Computational notebook: nanobody variants against a bacterial PTS IIB subunit

The target is the lactose/cellobiose-specific IIB subunit of a PTS system from Atopobiaceae, possibly one domain of it: MKKIDLFCSAGMSTSMLANKMQEVADAHGIQVKVEAFSSTAIDFQVEHDTPDCILLGPQVRFSFDDVNAKYGAKIPVGVIESADYGNLNGERVLKMAISLIKRGSTA
The starting nanobody, numbered sequentially from its first residue, is: QVQLVESGGGLVQAGGSLRLSCAASGFTSSDYLTHWYRQAPGKEREWVAAIFLGNGVTHYADSVKGRFTISRDNAKNTVYLQMNSLKPEDTAVYYCNVDAASSKNSEYGYWGQGTQVTVSS

Computed backbone of the complex, before any changes:
């Protein structure tokens, strides 16, 4: 089972998006676990419960270069589009995450 | 220095209407959702509606769809909840909320003090 972690400064909205992604995955028999966290928890999650994909919310897109430099060789990192975040579009965000996992890290 | 202030609550008869306001200050971006929650005495806090300030897209709980409308005025940094066809079961303290991320089950960011809505039968 692949692990997809969403990180943003807005936990409740990110949790709603993660739930919509999980619903889409479950409906299609896709074996992933989608969870939402504070953007301050990235290092802790990578260290203690390593994800297969890191997705950053639009509020923390400025962190992409640092996060990708730190973890991108082993874990694909993406930024959630502002419209997908606001629309809570679980399908589009899940497709992005699966595409990133299939392409692998930059290692 | 983020502040949220709700207003517009009151006593209204069933079938009536109220408009709640959530005035915000201290935000530097529109890439967030503003939520409305409500809490009736002895019950858990219930999510009601949300609006994405970036593009105005709205989301509603099934219990309020068709009766409540969330909207925004970005120039005034204010989000509104227009509540029509009110029922006694809508009686609650209404809170606005702007998410701030936390660990797994967030503290849900910034909250206002709440405004009481009472719907008499």
């Amino acid at each position: 089972m692949k692990k997809i972690d969403l990180f943003c400064s807005a936990g409740m909205s990110t949790s709603m998006l993660a739930n919509k992604m999980q619903e889409v995955a479950d409906a299609h028999g896709i074996q992933v676990k989608v969870e939402a966290f504070s953007s301050t928890a990235i290092d802790f999650q990578v260290e203690h419960d390593t994800p297969d994909c890191i997705l950053l919310g639009p509020q923390v897109r400025f962190s992409f270069d640092d996060v990708n430099a730190k973890y991108g060789a082993k874990i694909p990192v993406g930024v959630i589009e502002s419209a997908d975040y606001g629309n809570l579009n679980g399908e589009r965000v899940l497709k992005m995450a699966i595409s990133l996992i299939k392409r692998g890290s930059t290692a | 220095q983020v502040q949220l202030v709700e207003s517009g609550g009151g006593l209204v008869q069933a079938g009536g209407s109220l408009r709640l306001s959530c005035a915000a200050s201290g935000f530097t971006s529109s890439d967030y959702l503003t939520h409305w929650y409500r809490q009736a005495p002895g019950k858990e806090r219930e999510w009601v509606a949300a609006i994405f300030l970036g593009n105005g897209v709205t989301h509603y709980a099934d219990s309020v769809k068709g009766r409540f409308t969330i909207s925004r005025d970005n120039a005034k940094n204010t989000v509104y909840l227009q509540m029509n066809s009110l029922k006694p079961e809508d009686t609650a303290v209404y809170y606005c909320n702007v998410d701030a991320a936390s660990s797994k089950n967030s503290e849900y960011g910034y909250w206002g003090q709440g405004t009481q809505v009472t719907v008499s039968s």
Every structure and binding effect below is computed, not measured, and any of them could be mistaken.

Round 1. The mutation is L53G, in the CDR2 loop of the binder. In the starting design, which is the first parent sequence, L53 has no steady contact with the target. The mutation is predicted to diminish binding by a large margin, and the parent sequence stays. The model no longer settles on a way to dock the variant. Lost contacts cannot explain this, since there were none to lose; glycine may simply make the loop too flexible.

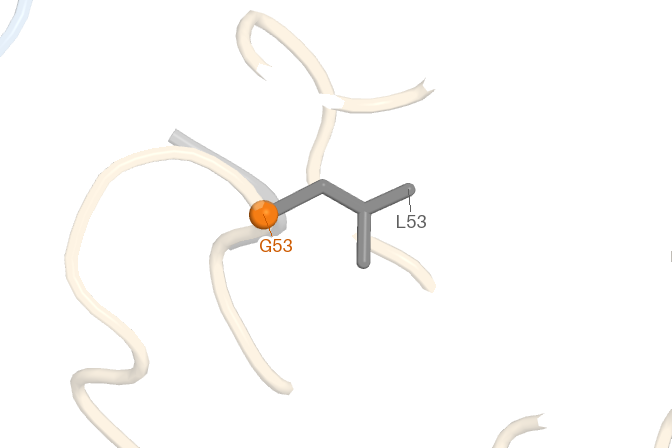
Close-up of L53G, with the old side chain in gray and the new one in orange; no target residue, which would be blue, is close enough to be drawn. Each close-up shows one of several predicted models, with close polar atoms joined by dashes; a bond that most other predictions lack is treated as absent in the text.

Round 2. N55R also falls in CDR2. The parent's N55 makes only marginal contact with the target's N87. Computed binding goes down steeply, so the mutation is dropped. R55 leaves the model without a docking it can trust. A likely reason is size and charge: arginine is much longer than asparagine and carries a positive charge, which this spot seems not to accommodate.

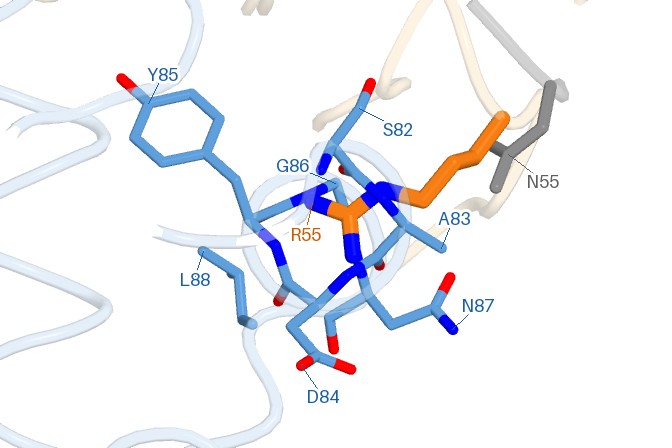
Close-up of N55R, laid onto the parent's pose, near target residues S82, A83, D84, Y85, G86, N87 and L88.

Round 3. Two mutations arrive together: L33F in CDR1 and F52K in CDR2. In the parent sequence, L33 rests against the target's S13, while F52 lies against S82 and G86. The pair is expected to hurt binding badly, and neither mutation is kept. No reliable placement of the variant emerges. Replacing an aromatic ring with a charged lysine at 52 may contribute, but the round cannot separate the two changes.

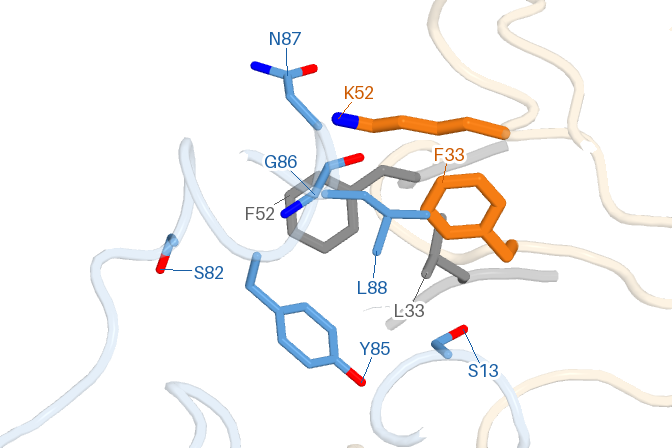
Close-up of L33F and F52K near target residues S13, S82, Y85, G86, N87 and L88.

Round 4. The mutation is D99N, in CDR3. The parent's D99 touches A10, G11 and S13 of the target, and its side chain hydrogen-bonds to the backbone of M12 and S13 and to S13 itself. The modelled interface deteriorates severely, and D99 is retained. With N99, the binder has no dependable pose. Asparagine is almost the same size as aspartate but lacks its negative charge, so the charge itself probably matters here.

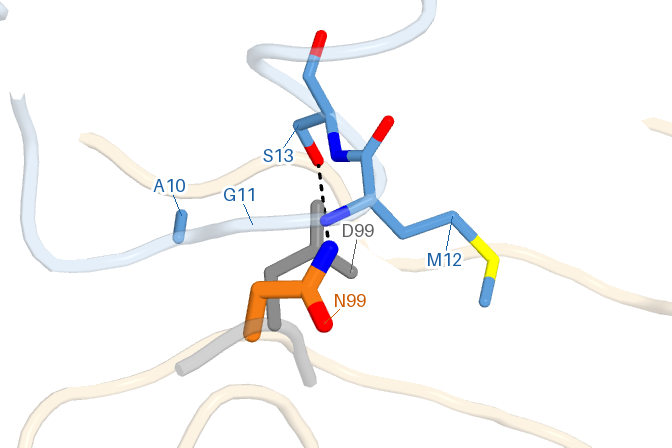
Close-up of D99N near target residues A10, G11, M12 and S13.

Round 5. H59K in CDR2 is paired with D99E in CDR3. The parent's H59 side chain hydrogen-bonds to the backbone of the target's G86 and touches N87 and L88; D99 holds the contacts described in round 4. Predicted binding is greatly reduced, and both original residues remain. The model cannot place this variant with confidence. Glutamate keeps the negative charge but is longer, and lysine lacks histidine's ring; which change does the damage is unresolved.

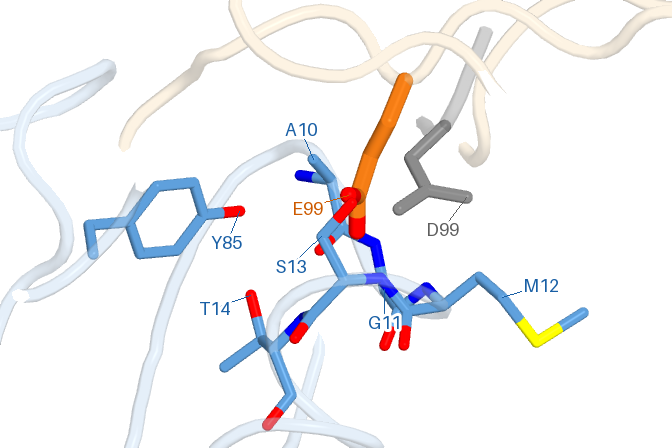
Close-up of D99E, laid onto the parent's pose, near target residues A10, G11, M12, S13, T14 and Y85.

Round 6. V57A trims a side chain in CDR2. The parent's V57 sits against N87 of the target. The mutation is predicted to boost binding by a large margin, and V57A is carried forward into a new parent sequence. A57 still touches N87, so the listed contact does not account for the size of the gain. The smaller side chain may fit more comfortably beside N87.

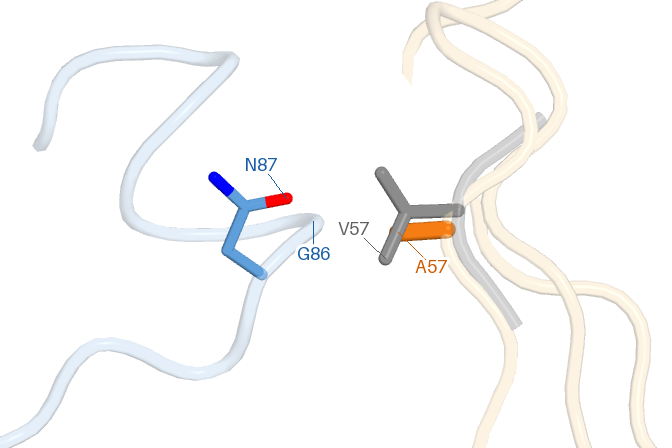
Close-up of V57A near target residues G86 and N87.

Round 7. L33M is tried in CDR1 of the new parent sequence, where L33 lies against the target's S13. Computed binding goes down, a plain loss though not a collapse, and L33 stays. M33 actually reaches more of the target, touching S13, G86 and L88. F52 also gains contact with Y85, and the D99 side chain gains a hydrogen bond to the backbone of G11. Against this, D99 no longer packs on S13, and the binder's E107 leaves T40. The contacts do not clearly explain the result.

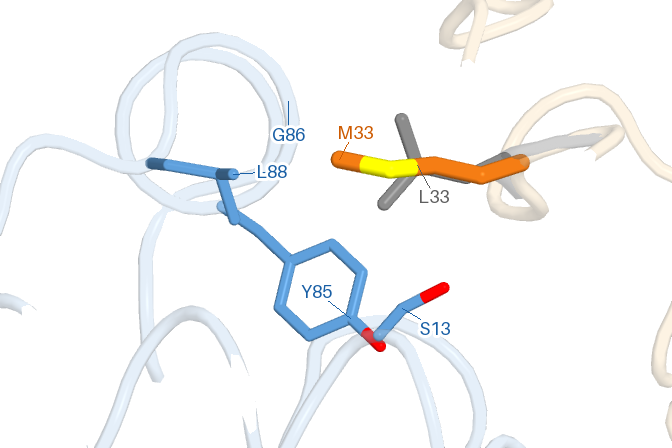
Close-up of L33M near target residues S13, Y85, G86 and L88.

Round 8. The same position now receives glutamine, L33Q. As before, the parent's L33 makes its contact with the target's S13. The mutation is expected to hurt binding heavily and is set aside. This time the docking itself becomes uncertain. Glutamine is polar where leucine is greasy, and that loss of hydrophobic character is a plausible cause.

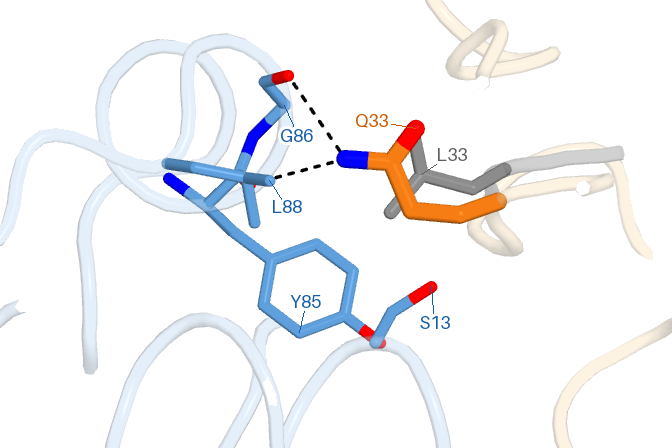
Close-up of L33Q near target residues S13, Y85, G86 and L88.

Round 9. F52V replaces an aromatic side chain in CDR2. The parent's F52 covers S82 and G86 on the target. The modelled interface deteriorates strongly, so F52 is kept. The whole binder shifts: V52 now meets N87 and L88, L33 touches L88, and both A50 and H59 reach M16. In exchange, Y37 loses M12, N55 loses its hydrogen bond to N87, and A57 loses its contact with N87. Valine probably offers too little bulk to replace the ring and hold the original pose.

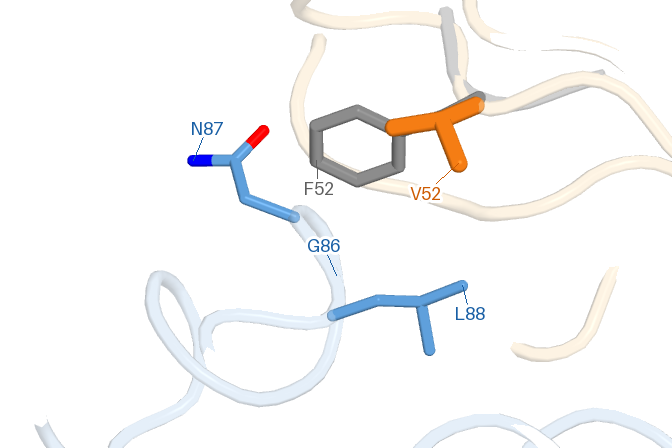
Close-up of F52V, with the old binder laid onto the new pose, near target residues G86, N87 and L88.

Round 10. S103N is a change in CDR3. The parent's S103 has only a glancing contact with F62 of the target. Predicted binding is essentially unchanged, and the parent sequence stays as it is. N103 touches F62 just as lightly, while D99 loses its packing against S13. Serine and asparagine are both polar and uncharged, which fits such a small effect at a lightly used position.

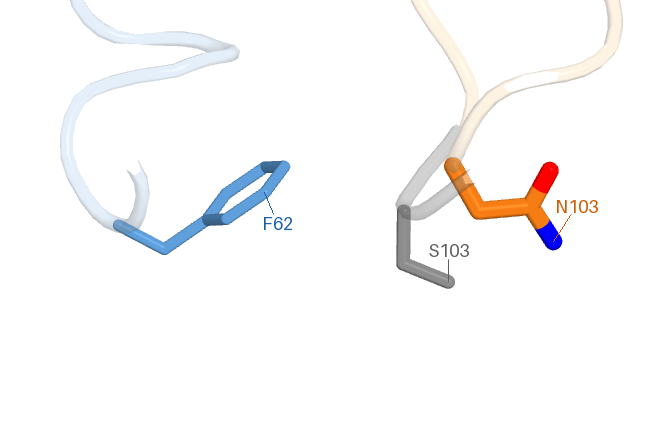
Close-up of S103N near target residue F62.

Round 11. Two CDR3 mutations come together, K104Y and G109D. Neither K104 nor G109 has a steady contact with the target in the parent sequence. Predicted binding is improved, clearly though not dramatically, and both mutations are carried forward. Y104 now lies against I42, S63 and V67, and its backbone hydrogen-bonds to S63. D109 still touches nothing. Elsewhere, D99 packs on S9 and hydrogen-bonds to it but loses its packing on S13, and the S103 backbone hydrogen-bonds to S39. The tyrosine ring likely suits the hydrophobic I42 and V67, though a share from G109D cannot be excluded.

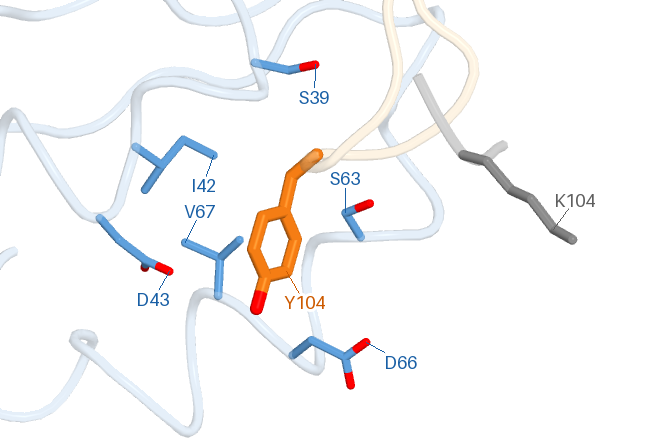
Close-up of K104Y, with the old binder laid onto the new pose, near target residues S39, I42, D43, S63, D66 and V67.

Round 12. A101L and Y104P both alter CDR3. In the current parent sequence, the A101 backbone hydrogen-bonds to the target's Q59, and Y104 has the contacts gained in round 11. Together the mutations are predicted to diminish binding severely, and neither is adopted. The model offers no firm pose. Proline removes the aromatic ring at 104, which may matter, but the larger side chain at 101 could be equally to blame.

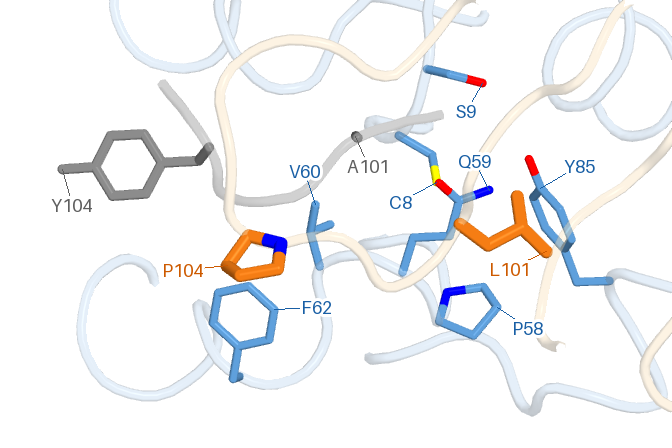
Close-up of A101L and Y104P, laid onto the parent's pose, near target residues C8, S9, P58, Q59, V60, F62 and Y85.

Round 13. F52K returns in CDR2, now beside N55D. The parent's F52 sits against S82 and G86 of the target, and N55 hydrogen-bonds to N87. Computed binding goes down drastically, and F52 and N55 both stay. Once again the variant cannot be docked convincingly. The pair brings two charges into a region that had a ring and a neutral amide, a likely problem, but their separate effects remain unknown.

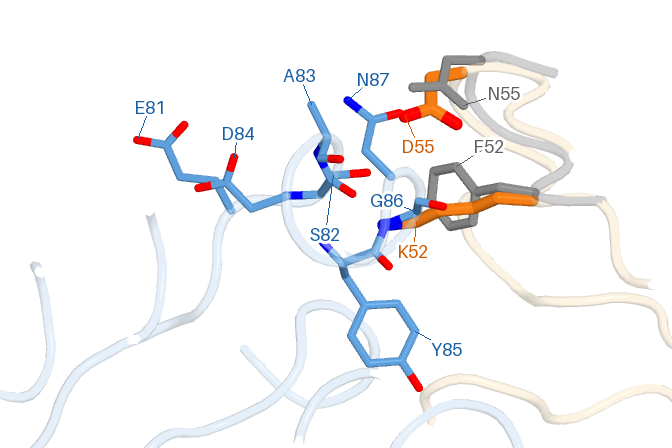
Close-up of F52K and N55D, laid onto the parent's pose, near target residues E81, S82, A83, D84, Y85, G86 and N87.

Round 14. A101E changes CDR3 at a position whose backbone hydrogen-bonds to the target's Q59. The mutation is expected to hurt binding greatly, and A101 is retained. The E101 backbone keeps its bond to Q59, and Y108 gains contact with S9. However, the S103 backbone loses S39, and Y104 loses both I42 and V67. The larger, charged side chain probably disturbs the loop around it.

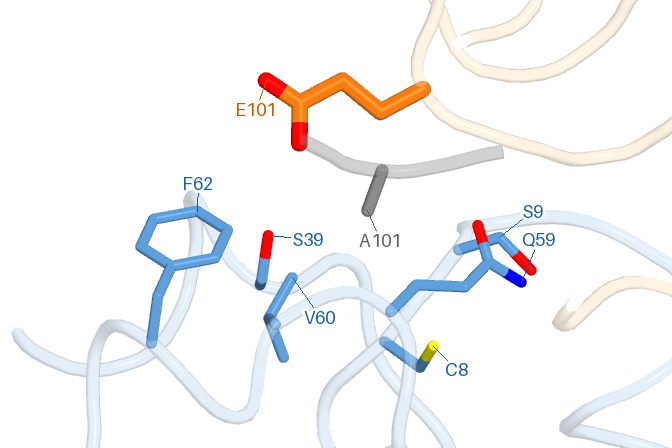
Close-up of A101E near target residues C8, S9, S39, Q59, V60 and F62.

Round 15. D31F is in CDR1. The parent's D31 packs against P58 of the target, hydrogen-bonds to Q59 through its backbone, and hydrogen-bonds to S82. The modelled interface deteriorates markedly, and the aspartate stays. F31 packs on R61 and S82, and the neighboring Y32 picks up Q59, but both of D31's hydrogen bonds are gone. Phenylalanine's nonpolar side chain cannot replace the polar contact with S82, a probable part of the loss.

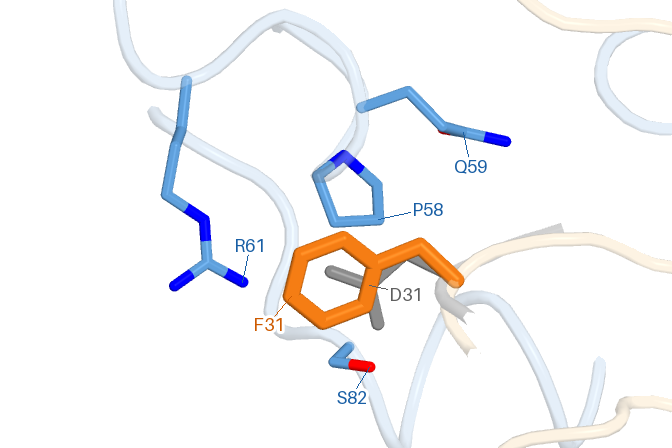
Close-up of D31F near target residues P58, Q59, R61 and S82.

Round 16. F52L gives CDR2 another nonpolar side chain in place of the phenylalanine that rests on the target's S82 and G86. Predicted binding is sharply reduced, so the parent sequence is unchanged. No trustworthy pose is found with L52. Leucine is hydrophobic but not aromatic, which suggests that greasiness alone is not enough here.

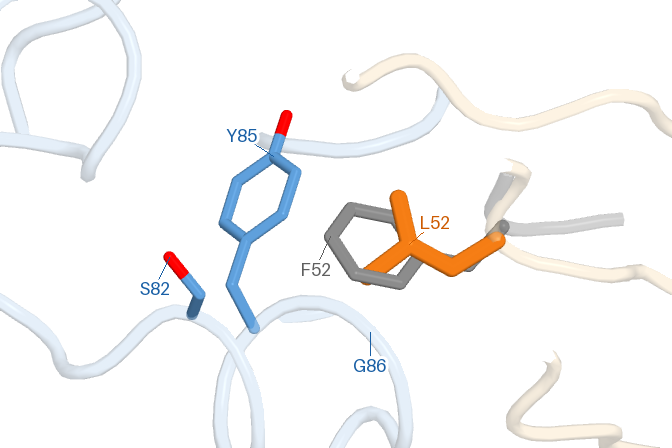
Close-up of F52L near target residues S82, Y85 and G86.

Round 17. D99E and Y104R are combined in CDR3. The parent's D99 packs on S9 and G11 and hydrogen-bonds to S9, S13 and the backbone of M12 and S13; Y104 packs on I42, S63 and V67, with a backbone hydrogen bond to S63. The pair is predicted to diminish binding by a wide margin, and neither mutation is kept. E99 retains its bonds to M12 and S13 but loses S9 and G11. R104 forms a salt bridge with D66 and touches F62, yet gives up all of tyrosine's contacts. The backbone bonds of A101 to Q59 and S103 to S39 also vanish. The new salt bridge evidently does not compensate in the model, though the two mutations cannot be judged separately.

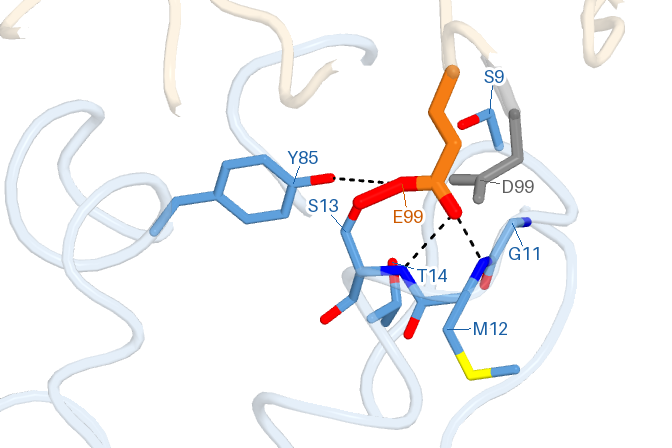
Close-up of D99E near target residues S9, G11, M12, S13, T14 and Y85.

Round 18. A57W puts a large aromatic side chain in CDR2, where the parent's A57 touches the target's N87. Computed binding goes down very strongly, and A57 remains. The variant has no settled docking. Tryptophan is probably too bulky for this place, in keeping with the gain seen when valine was cut back to alanine.

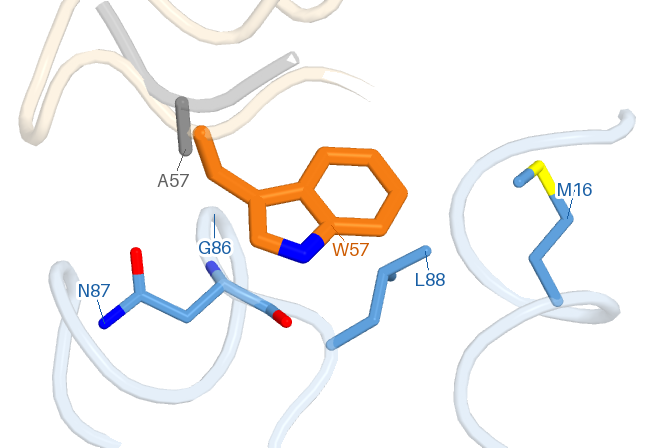
Close-up of A57W, laid onto the parent's pose, near target residues M16, G86, N87 and L88.

The best design overall carries V57A, K104Y and G109D, and its predicted binding is far better than that of the starting nanobody: QVQLVESGGGLVQAGGSLRLSCAASGFTSSDYLTHWYRQAPGKEREWVAAIFLGNGATHYADSVKGRFTISRDNAKNTVYLQMNSLKPEDTAVYYCNVDAASSYNSEYDYWGQGTQVTVSS

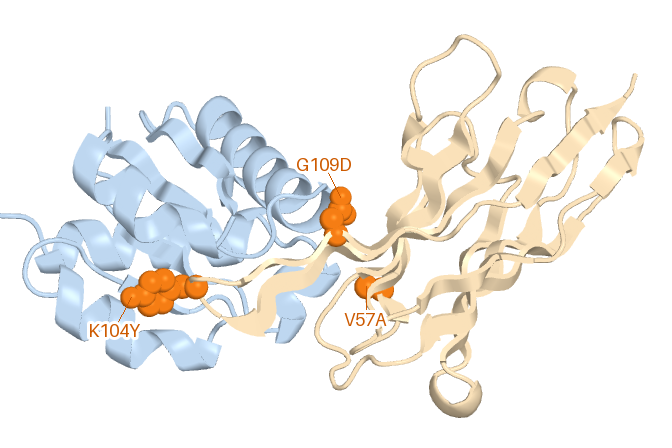
The whole final complex, with the target in pale blue, the binder in pale orange, and the side chains that differ from the start as orange spheres.

What this target wants from a binder, as far as the predictions favor anything, is a set of well-matched side chains across all three loops. At 99, they favor a short, negatively charged aspartate facing S9 to S13 of the target: removing the charge is costly, and glutamate fails in both pairings tried. At 52, they favor phenylalanine against S82 and G86; valine and leucine both fall well short, and lysine fails in company. Position 33 wants a hydrophobic residue, with leucine ahead of methionine and glutamine poor. Position 57 wants a small one, alanine over valine, with tryptophan to be avoided beside N87.

At 31, aspartate is preferred to phenylalanine, and at 55 asparagine is preferred to arginine. Position 101 is best left as alanine, since glutamate there unsettles the neighboring contacts. Tyrosine at 104 appears to suit the patch formed by I42, S63 and V67, but it arrived with G109D, and its replacements were tested only in pairs. H59 also looks useful against G86, N87 and L88, though it too was changed only in a pair. Position 103 tolerates asparagine, and L53 should not become glycine, even without touching the target. H35, W47 and E107 also contact the target in the final model but were never varied, so their importance remains open.